Fitting a helical minibinder to a SnoaL-like domain

A greasy hollow with a charged rim poses a chemical problem: a binder has to cover nonpolar surface without stranding polar groups away from water. Our target, a SnoaL-like domain-containing protein, offers such a site, with aromatic and aliphatic side chains close to arginines, histidines and acids. Every structure and binding outcome here comes from computation, not from experiment.

The target sequence: MTVTTTAAEVEFGLLYAEVQQFYSRQMQLFDSFEAEPWAQTFTEDAVFDVPTLPAPVVGRAALASNVRRNAEVHAGSGELLRHWLGMLDARQQSDGTVHTRSYALVYLTPRGGEPRVHRVCVMEDVLVPAPGGWQVAHRLVTRDDLP

The starting binder: SKKLTRKLVKELSPPKQKEANRILKQIAALEEERAEKIAAYEEAMAELGNDEDSMQGMFLTFNFEQEMDEINKKLILLEFQLLFLLVMM

Predicted structure:
Amino acid sequence: MTVTTTAAEVEFGLLYAEVQQFYSRQMQLFDSFEAEPWAQTFTEDAVFDVPTLPAPVVGRAALASNVRRNAEVHAGSGELLRHWLGMLDARQQSDGTVHTRSYALVYLTPRGGEPRVHRVCVMEDVLVPAPGGWQVAHRLVTRDDLP
Amino acid sequence: SKKLTRKLVKELSPPKQKEANRILKQIAALEEERAEKIAAYEEAMAELGNDEDSMQGMFLTFNFEQEMDEINKKLILLEFQLLFLLVMM
């Protein structure tokens, strides 16, 4: 029997695993409110776009500042957040970027309460190569509860 | 929409609700400041006969544009903080 898995198929499998690992780490950094390590998973001039905003937010510094502020508020709430990213579709581009589309489920567990799905979002990213892995250059987040 | 925003804020835990209300107050204050500066600029230009090409008119317009840019940048960041709190956290 000839080989049934091509080098291209192996390369894609490795790419997909790398992207999955990247997002798993990024979401855990976000859940633990590690502002600077989380922000370092974005390029310096990354664009974070949520359609309900009047304009996209630009820059790693703004992203880090937001997480730092929210960490303080969150610590007082006693709530637990889990950002679960799944259904990952990853497509490598000829310029070396990877375009991804995934579903982000945000689980919230109130202090002394039951876990529940807080938000369901679609996340569409442009990933660029960076030392040691990947960085997000562009993120679009759309919410299912805001058609 | 302000109606949806109020509804989502009421669903937050008390510390997050307090922060959301703080952000909303800052947004409202900046929106009021913007409206006041627009009115003041319009009055000052009207006093110059709307002579945009005069030295005074160009100075007024330059300062006005700088003030608007500064306020609008602050509003974008506050709106993002609010959305981050309501959606991401």
């Amino acid at each position: 029997m000839t080989v049934t898995t091509t080098a291209a198929e192996v390369e894609f499998g490795l790419l997909y695993a790398e992207v999955q690992q990247f997002y798993s780490r990024q979401m855990q950094l976000f859940d633990s409110f590690e502002a600077e390590p989380w922000a370092q998973t974005f390029t310096e001039d990354a664009v974070f776009d949520v359609p309900t905003l009047p304009a996209p937010v630009v820059g790693r510094a703004a992203l880090a500042s937001n997480v730092r502020r929210n960490a303080e508020v969150h610590a007082g709430s006693g709530e637990l957040l889990r950002h679960w990213l799944g259904m990952l579709d990853a497509r490598q581009q000829s310029d070396g970027t990877v375009h991804t589309r995934s579903y982000a489920l945000v689980y919230l567990t109130p202090r002394g309460g039951e876990p529940r799905v807080h938000r369901v979002c679609v996340m569409e990213d442009v990933l660029v190569p960076a030392p040691g892995g990947w960085q997000v250059a562009h993120r679009l987040v759309t919410r299912d509860d805001l058609p | 929409s302000k109606k949806l925003t109020r509804k989502l804020v009421k669903e937050l835990s008390p510390p997050k609700q307090k922060e959301a209300n703080r952000i909303l107050k800052q947004i409202a204050a900046l929106e009021e400041e913007r409206a006041e500066k627009i009115a003041a600029y319009e009055e000052a230009m009207a006093e110059l006969g709307n002579d945009e090409d005069s030295m005074q008119g160009m100075f007024l317009t330059f300062n006005f544009e700088q003030e608007m840019d500064e306020i609008n940048k602050k509003l974008i960041l506050l709106e993002f903080q609010l959305l981050f709190l309501l959606v991401m956290m």

The binder lays the end of its third helix into the site, where its Phe80 meets target Phe48, Leu53, Val57, Leu63 and Asn66. Its second helix rests against the target helix bearing Arg69 and His74. Each design makes one substitution in the parent, meaning the best binder so far.

1. Binder Val87, near the end of the third helix, touches target Arg143. What happens to affinity when Val87→Trp is introduced? Predicted affinity rises, and this design becomes the parent. The tryptophan lies against target Arg119, Arg143 and Asp145, while several contacts shift around the binder's tail. A broad indole ring suits the flat, charged ends of arginines, which probably explains the gain.

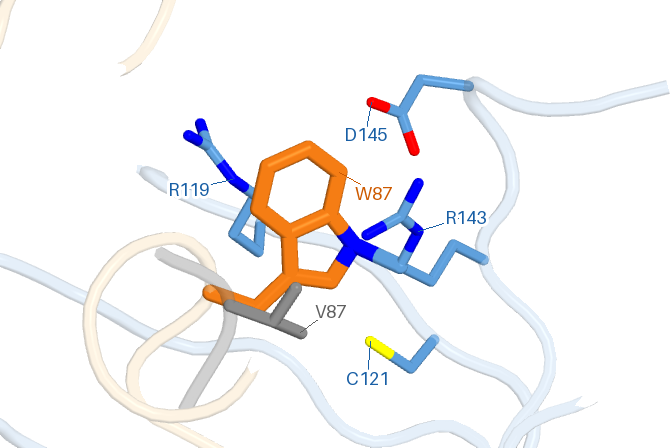
Val87→Trp beside target Arg119, Arg143 and Asp145, with the old side chain gray, the new one orange and target residues blue. In every panel, a dashed line is a polar contact in that particular model; only those that persist from model to model count as bonds in the text.

2. Binder Trp87 now covers those two arginines and Asp145. If we swap in Trp87→Asp, does the binder hold on any differently? Not really; the predicted hold is about the same, and tryptophan stays. The aspartate gives up target Asp145 but forms salt bridges with Arg119 and Arg143. Charge pairing seems to make up for the lost ring surface.

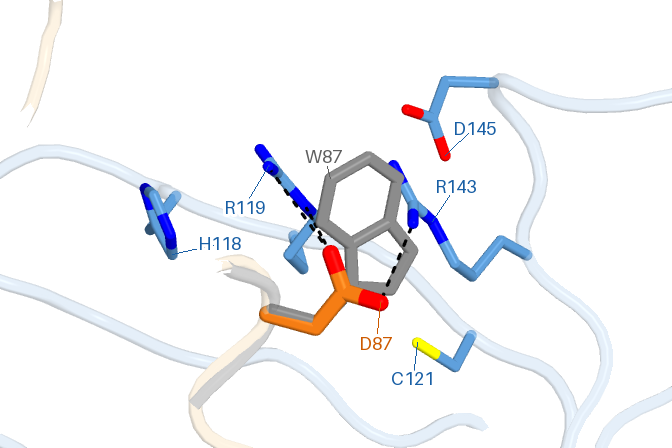
Trp87→Asp with target Arg119, Arg143 and Asp145.

3. Met89, the binder's last residue, rests on target Val50 and Val141 in the parent. Would the binder bind better or worse after Met89→Glu? Far worse, by prediction, so methionine is kept. The variant has no reliable modelled placement, leaving no new contacts to read. Plausibly, a carboxylate costs too much to strip of water in such oily surroundings.

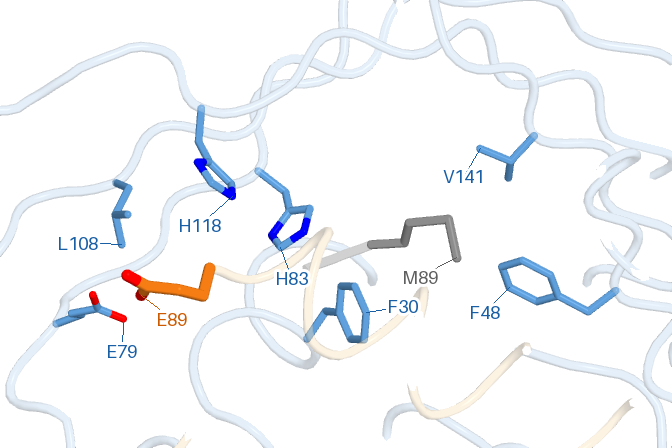
Met89→Glu laid onto the parent's pose, near target Phe30, Phe48 and Val141.

4. On the second helix, binder Arg22 sits near another positive charge, target Arg69. Would Arg22→Gln be preferred over the parent? No, the parent is predicted to bind better and remains in place. The glutamine finds no lasting partner, while binder Pro15 loses target Gly76 and binder Met89 loses target Val50. Removing a repulsion ought to help, and the contacts do not clearly explain why it fails here.

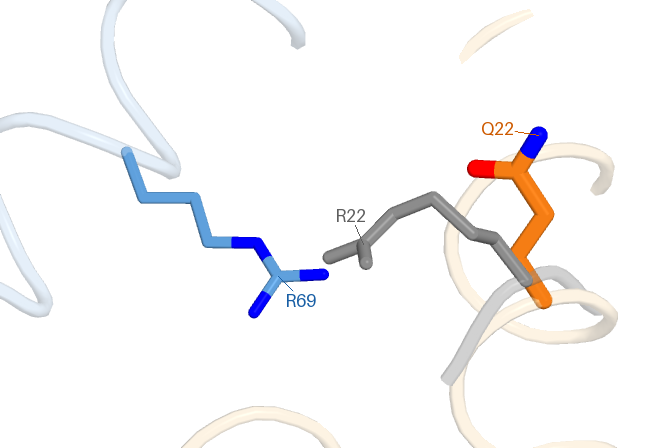
Arg22→Gln opposite target Arg69.

5. Binder Leu83, on the third helix, leans on target Val50 and Leu53. How does affinity respond to Leu83→Trp? It rises sharply in the prediction, making this the new parent. Tryptophan keeps both contacts and reaches target Phe48 and Val141 as well, likely filling nonpolar space that leucine leaves empty. The tail resettles too, with binder Met88 meeting target Phe30 and binder Met89 meeting target Phe33.

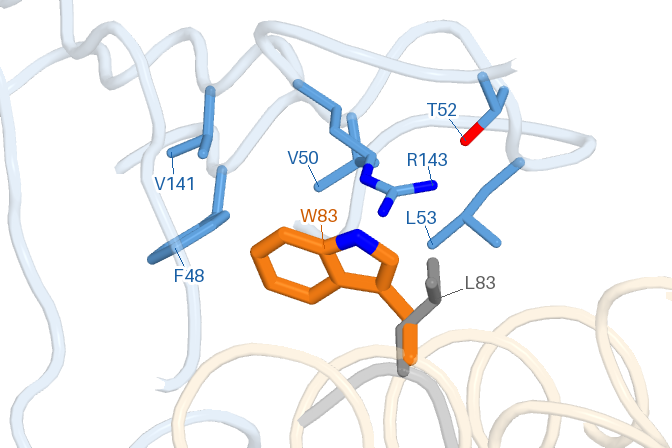
Leu83→Trp among target Phe48, Val50, Leu53 and Val141.

6. Next door, binder Phe84 touches target Phe30, Asn66 and Val67. Does Phe84→Tyr change the binder's grip? The computed grip is much as before, so the parent stands. Tyrosine keeps target Phe30 and Asn66 and trades Val67 for Phe48. Its hydroxyl picks up no hydrogen bond to the target, so the swap appears to exchange one ring for an equivalent one.

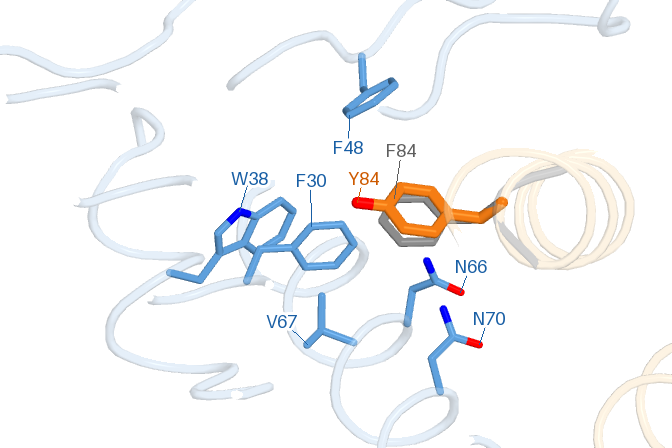
Phe84→Tyr near target Phe30, Phe48, Asn66 and Val67.

7. Binder Leu86, in the last turn of the third helix, makes a backbone hydrogen bond to target Arg119. Does the binder fare better or worse after Leu86→Tyr? Much worse, the prediction says, and leucine stays. The bond to Arg119 survives, but binder Met88 loses its backbone bond to target His83, and binder Ser13 its bond to target Glu79. The ring adds no packing of its own and may disturb how the helix end sits.

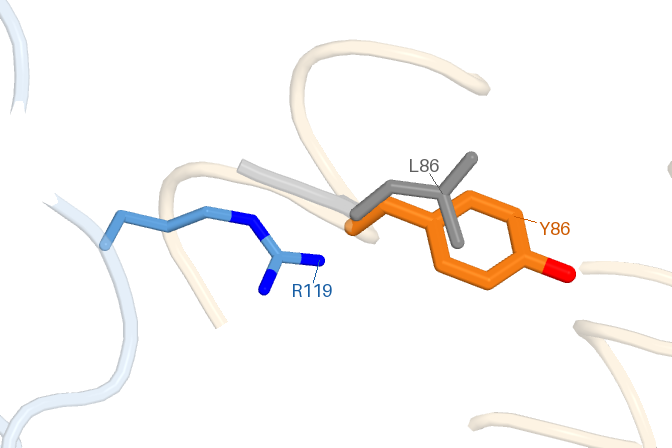
Leu86→Tyr beside target Arg119.

8. On the second helix, binder Lys16 touches target Val73, hydrogen-bonds to His74 and forms a salt bridge with the target's Glu79. Would Lys16→Tyr engage the target better than the parent does? No; neither is predicted to have the edge, so lysine is retained. Tyrosine lies against target Asn70 and Val73 and bonds to the Asn70 backbone, while binder Glu11 gains a salt bridge with target Arg143. These gains may offset the lysine's lost pairings.

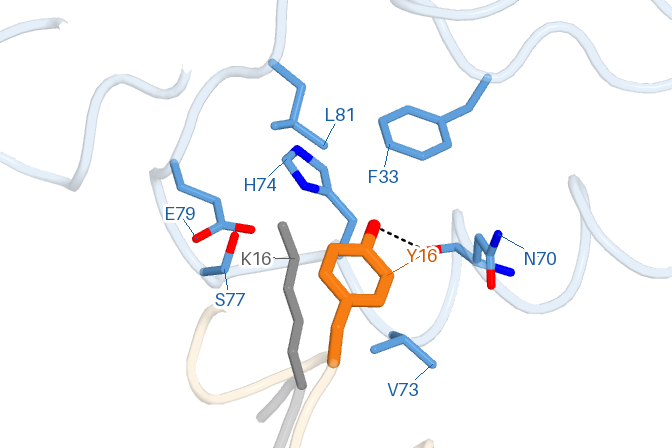
Lys16→Tyr with target Asn70, Val73, His74 and Glu79.

9. Binder Pro15, near the start of the second helix, sits against target Gly76 and Ser77. What does Pro15→Met do to affinity? Predicted affinity holds steady, and proline remains. Methionine touches only Gly76. These small target residues at the edge of the site seem to offer a longer side chain little to bury itself against.

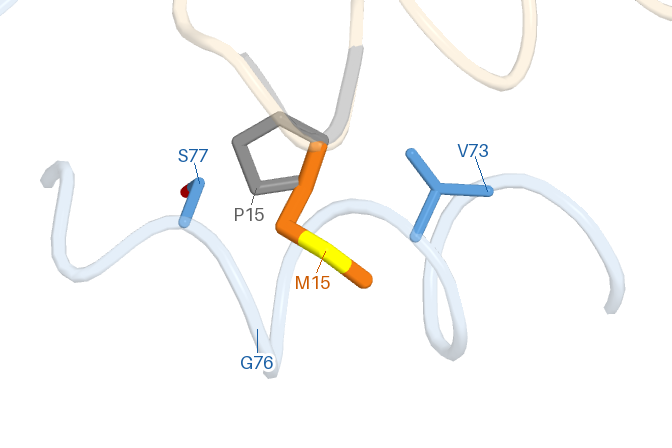
Pro15→Met next to target Gly76 and Ser77.

10. Back at binder Leu86, the parent's contact is the backbone bond to target Arg119. With Leu86→Trp, does the binder hold on any differently? Yes, it is predicted to lose a great deal of its hold, and the substitution is dropped. Tryptophan rests on Arg119, the backbone bond moves to target His118, and binder Ser13 lets go of target Glu79. As with tyrosine, a bulky ring may fit poorly here, even when it finds something to touch.

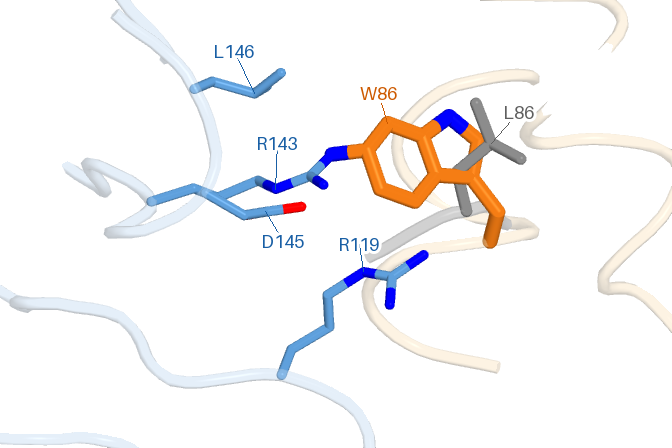
Leu86→Trp near target Arg119 and Arg143.

11. At the tip of the third helix, binder Met88 touches target Phe30 and bonds through its backbone to target His83. Would the binder bind better or worse after Met88→Arg? Far worse, as modelled, so methionine is kept. Arginine preserves both contacts, adds target Phe33 and Leu81, and bonds to the Phe30 backbone, though binder Trp83 slips off target Leu53. The extra contacts probably cannot pay for burying a charge among hydrophobic residues without an acidic partner.

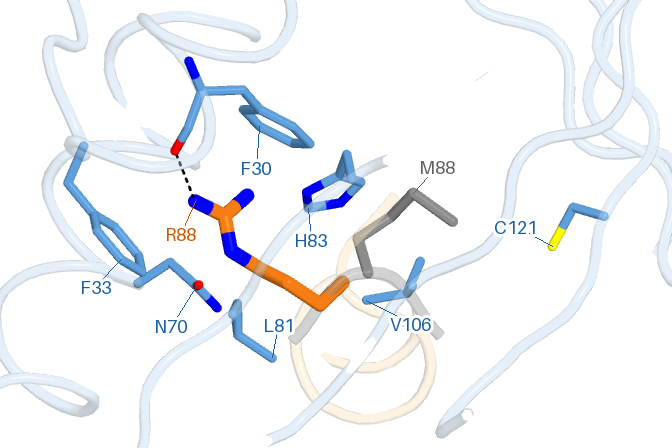
Met88→Arg among target Phe30, Phe33, Leu81 and His83.

12. Earlier in the third helix, binder Leu77 touches target Val57. Is Leu77→Arg preferable to the parent? No; the two are expected to bind about equally, and the parent carries on. Arginine makes no consistent contact with the target. Presumably it can turn its charge toward water, and the leucine contact contributes little.

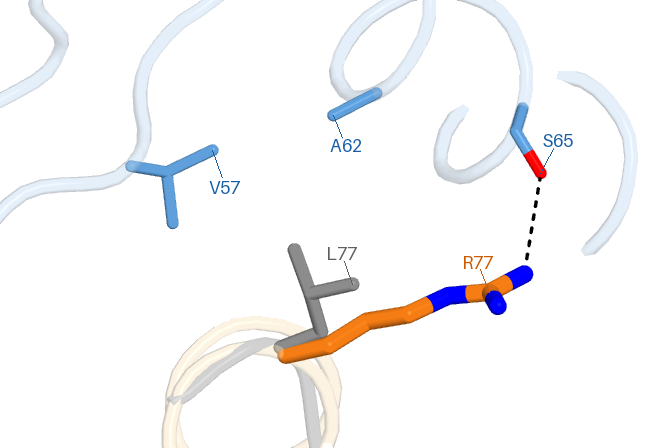
Leu77→Arg near target Val57, Ala62 and Ser65.

13. Binder Lys16 still engages target Val73, His74 and Glu79. What happens to affinity with Lys16→Arg? Computed affinity falls, so lysine stays. Arginine reproduces the same local interactions, but the binder's tail shifts: Met88 trades target Phe30 for Leu81 and His118, and Met89 leaves target Phe33 and Asn70. That rearrangement may be the cost, since nothing at position 16 itself explains the decline.

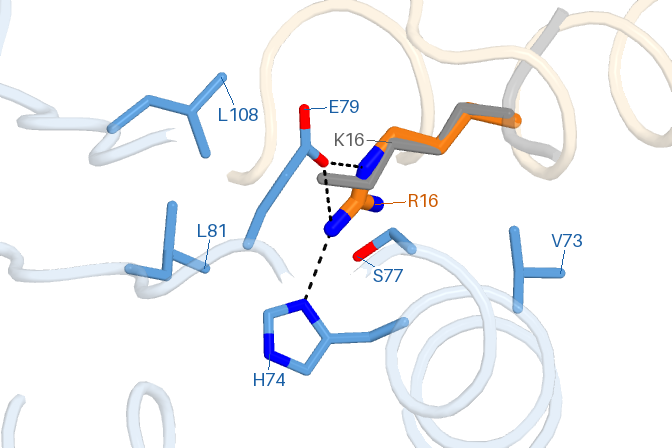
Lys16→Arg with target Val73, His74 and Glu79.

14. On the first helix, binder Leu4 only grazes target Arg143. If we swap in Leu4→Lys, does the hold change? Not appreciably in the prediction, and leucine is retained. Lysine lies against target Asp145 and hydrogen-bonds to the backbone of Leu146, while binder Trp87 regains Asp145. Such contacts on the rim compete with water, which may be why they add so little.

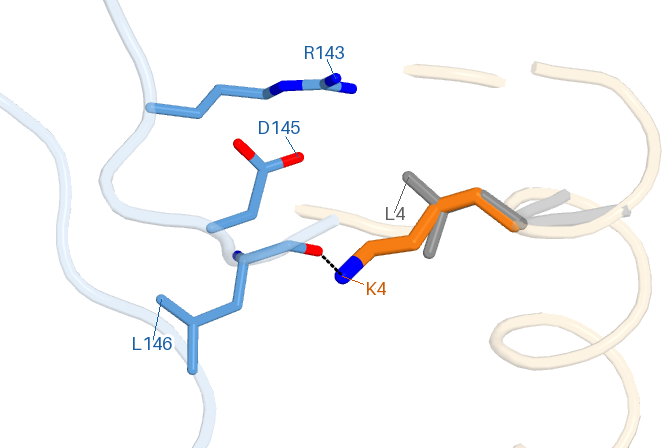
Leu4→Lys beside target Arg143, Asp145 and Leu146.

15. The ring of binder Phe84 remains against target Phe30, Asn66 and Val67. Would the binder do better or worse after Phe84→Met? Better, by prediction, and this design becomes the parent. Methionine keeps only Phe30 and Asn66, but binder Met88 now reaches target Cys121, and binder Met89 takes over target Val67 while leaving Leu81. A slimmer, flexible side chain may let its neighbours settle in a way that neither phenylalanine nor tyrosine allows.

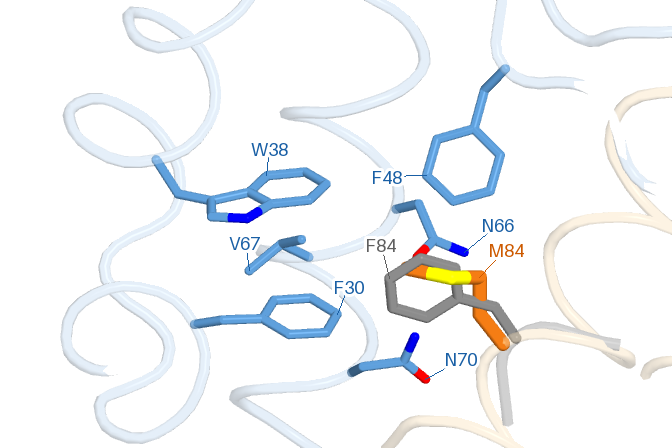
Phe84→Met near target Phe30, Asn66 and Val67.

16. Binder Met89 now nestles against target Phe30, Phe33, Val67 and Asn70. Would Met89→Phe be favored over the parent? No; predicted binding is similar, so methionine stays. Phenylalanine keeps all four contacts and adds target Ala71 and Leu81, while binder Gln81 and Leu85 meet target Asn70. Taken with the glutamate result, this suggests that nonpolar character matters more here than exact shape.

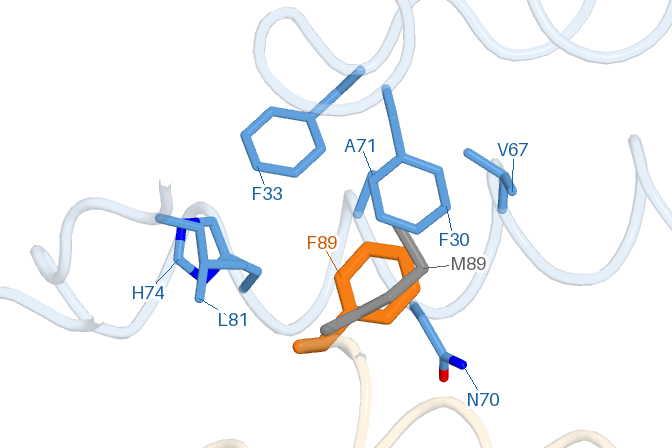
Met89→Phe among target Phe30, Phe33, Val67, Asn70, Ala71 and Leu81.

17. With Met84 in place, binder Leu86 still bonds through its backbone to target Arg119. What happens to affinity when Leu86→Trp enters this parent? Predicted affinity falls steeply, and leucine is kept. The backbone bonds to both target His118 and Arg119, but three binder residues lose target partners: Ser13 loses Glu79, Met88 loses Cys121 and Met89 loses Val67. Again, a large ring seems to unsettle the surrounding fit.

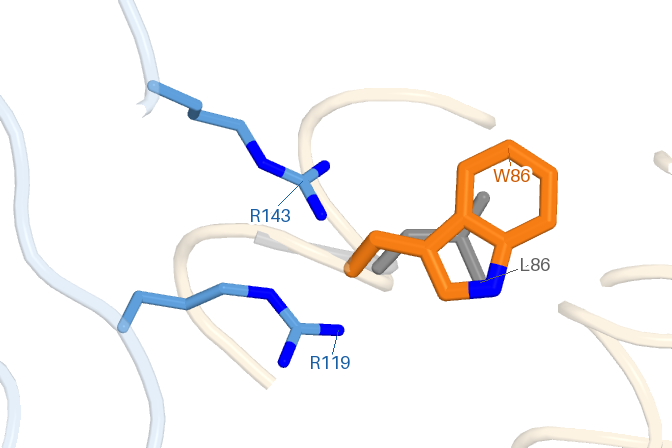
Leu86→Trp in the Met84 parent, near target Arg119 and Arg143.

The best design overall combines Leu83→Trp + Phe84→Met + Val87→Trp. It has a confidently modelled interface and is predicted to bind far better than the starting binder.

Its sequence: SKKLTRKLVKELSPPKQKEANRILKQIAALEEERAEKIAAYEEAMAELGNDEDSMQGMFLTFNFEQEMDEINKKLILLEFQLWMLLWMM

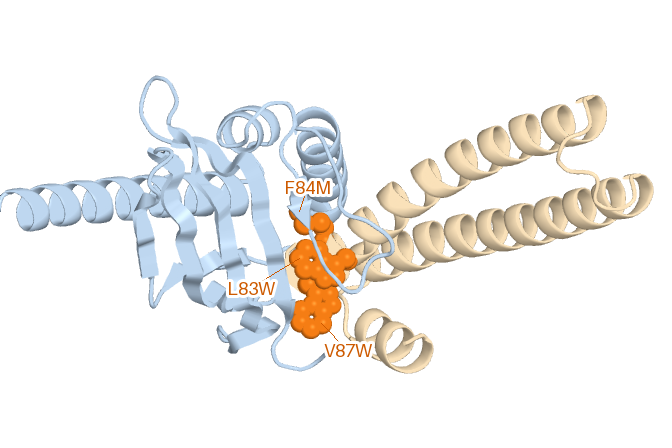
The whole final complex, with the target pale blue, the binder pale orange and the side chains changed from the start as orange spheres.

The predictions favor a binder whose third helix ends in a well-fitted hydrophobic cluster. Alongside binder Phe80, which goes unvaried here, they favor tryptophan at 83 to span target Phe48, Val50, Leu53 and Val141, and flexible methionine over an aromatic ring at 84. Binder positions 88 and 89 do best with nonpolar side chains near target Phe30: methionine at 88, and methionine or phenylalanine at 89. At 87, either tryptophan or aspartate suits target Arg119 and Arg143.

On the second helix, the predictions favor keeping Arg22, despite its like-charged neighbour, and lysine or tyrosine over arginine at 16. The substitutions at binder positions 4, 15 and 77 make little computed difference. The main things to avoid are a large aromatic in place of Leu86 and a charge at 88 or 89, even where a model shows the new side chain making more contacts.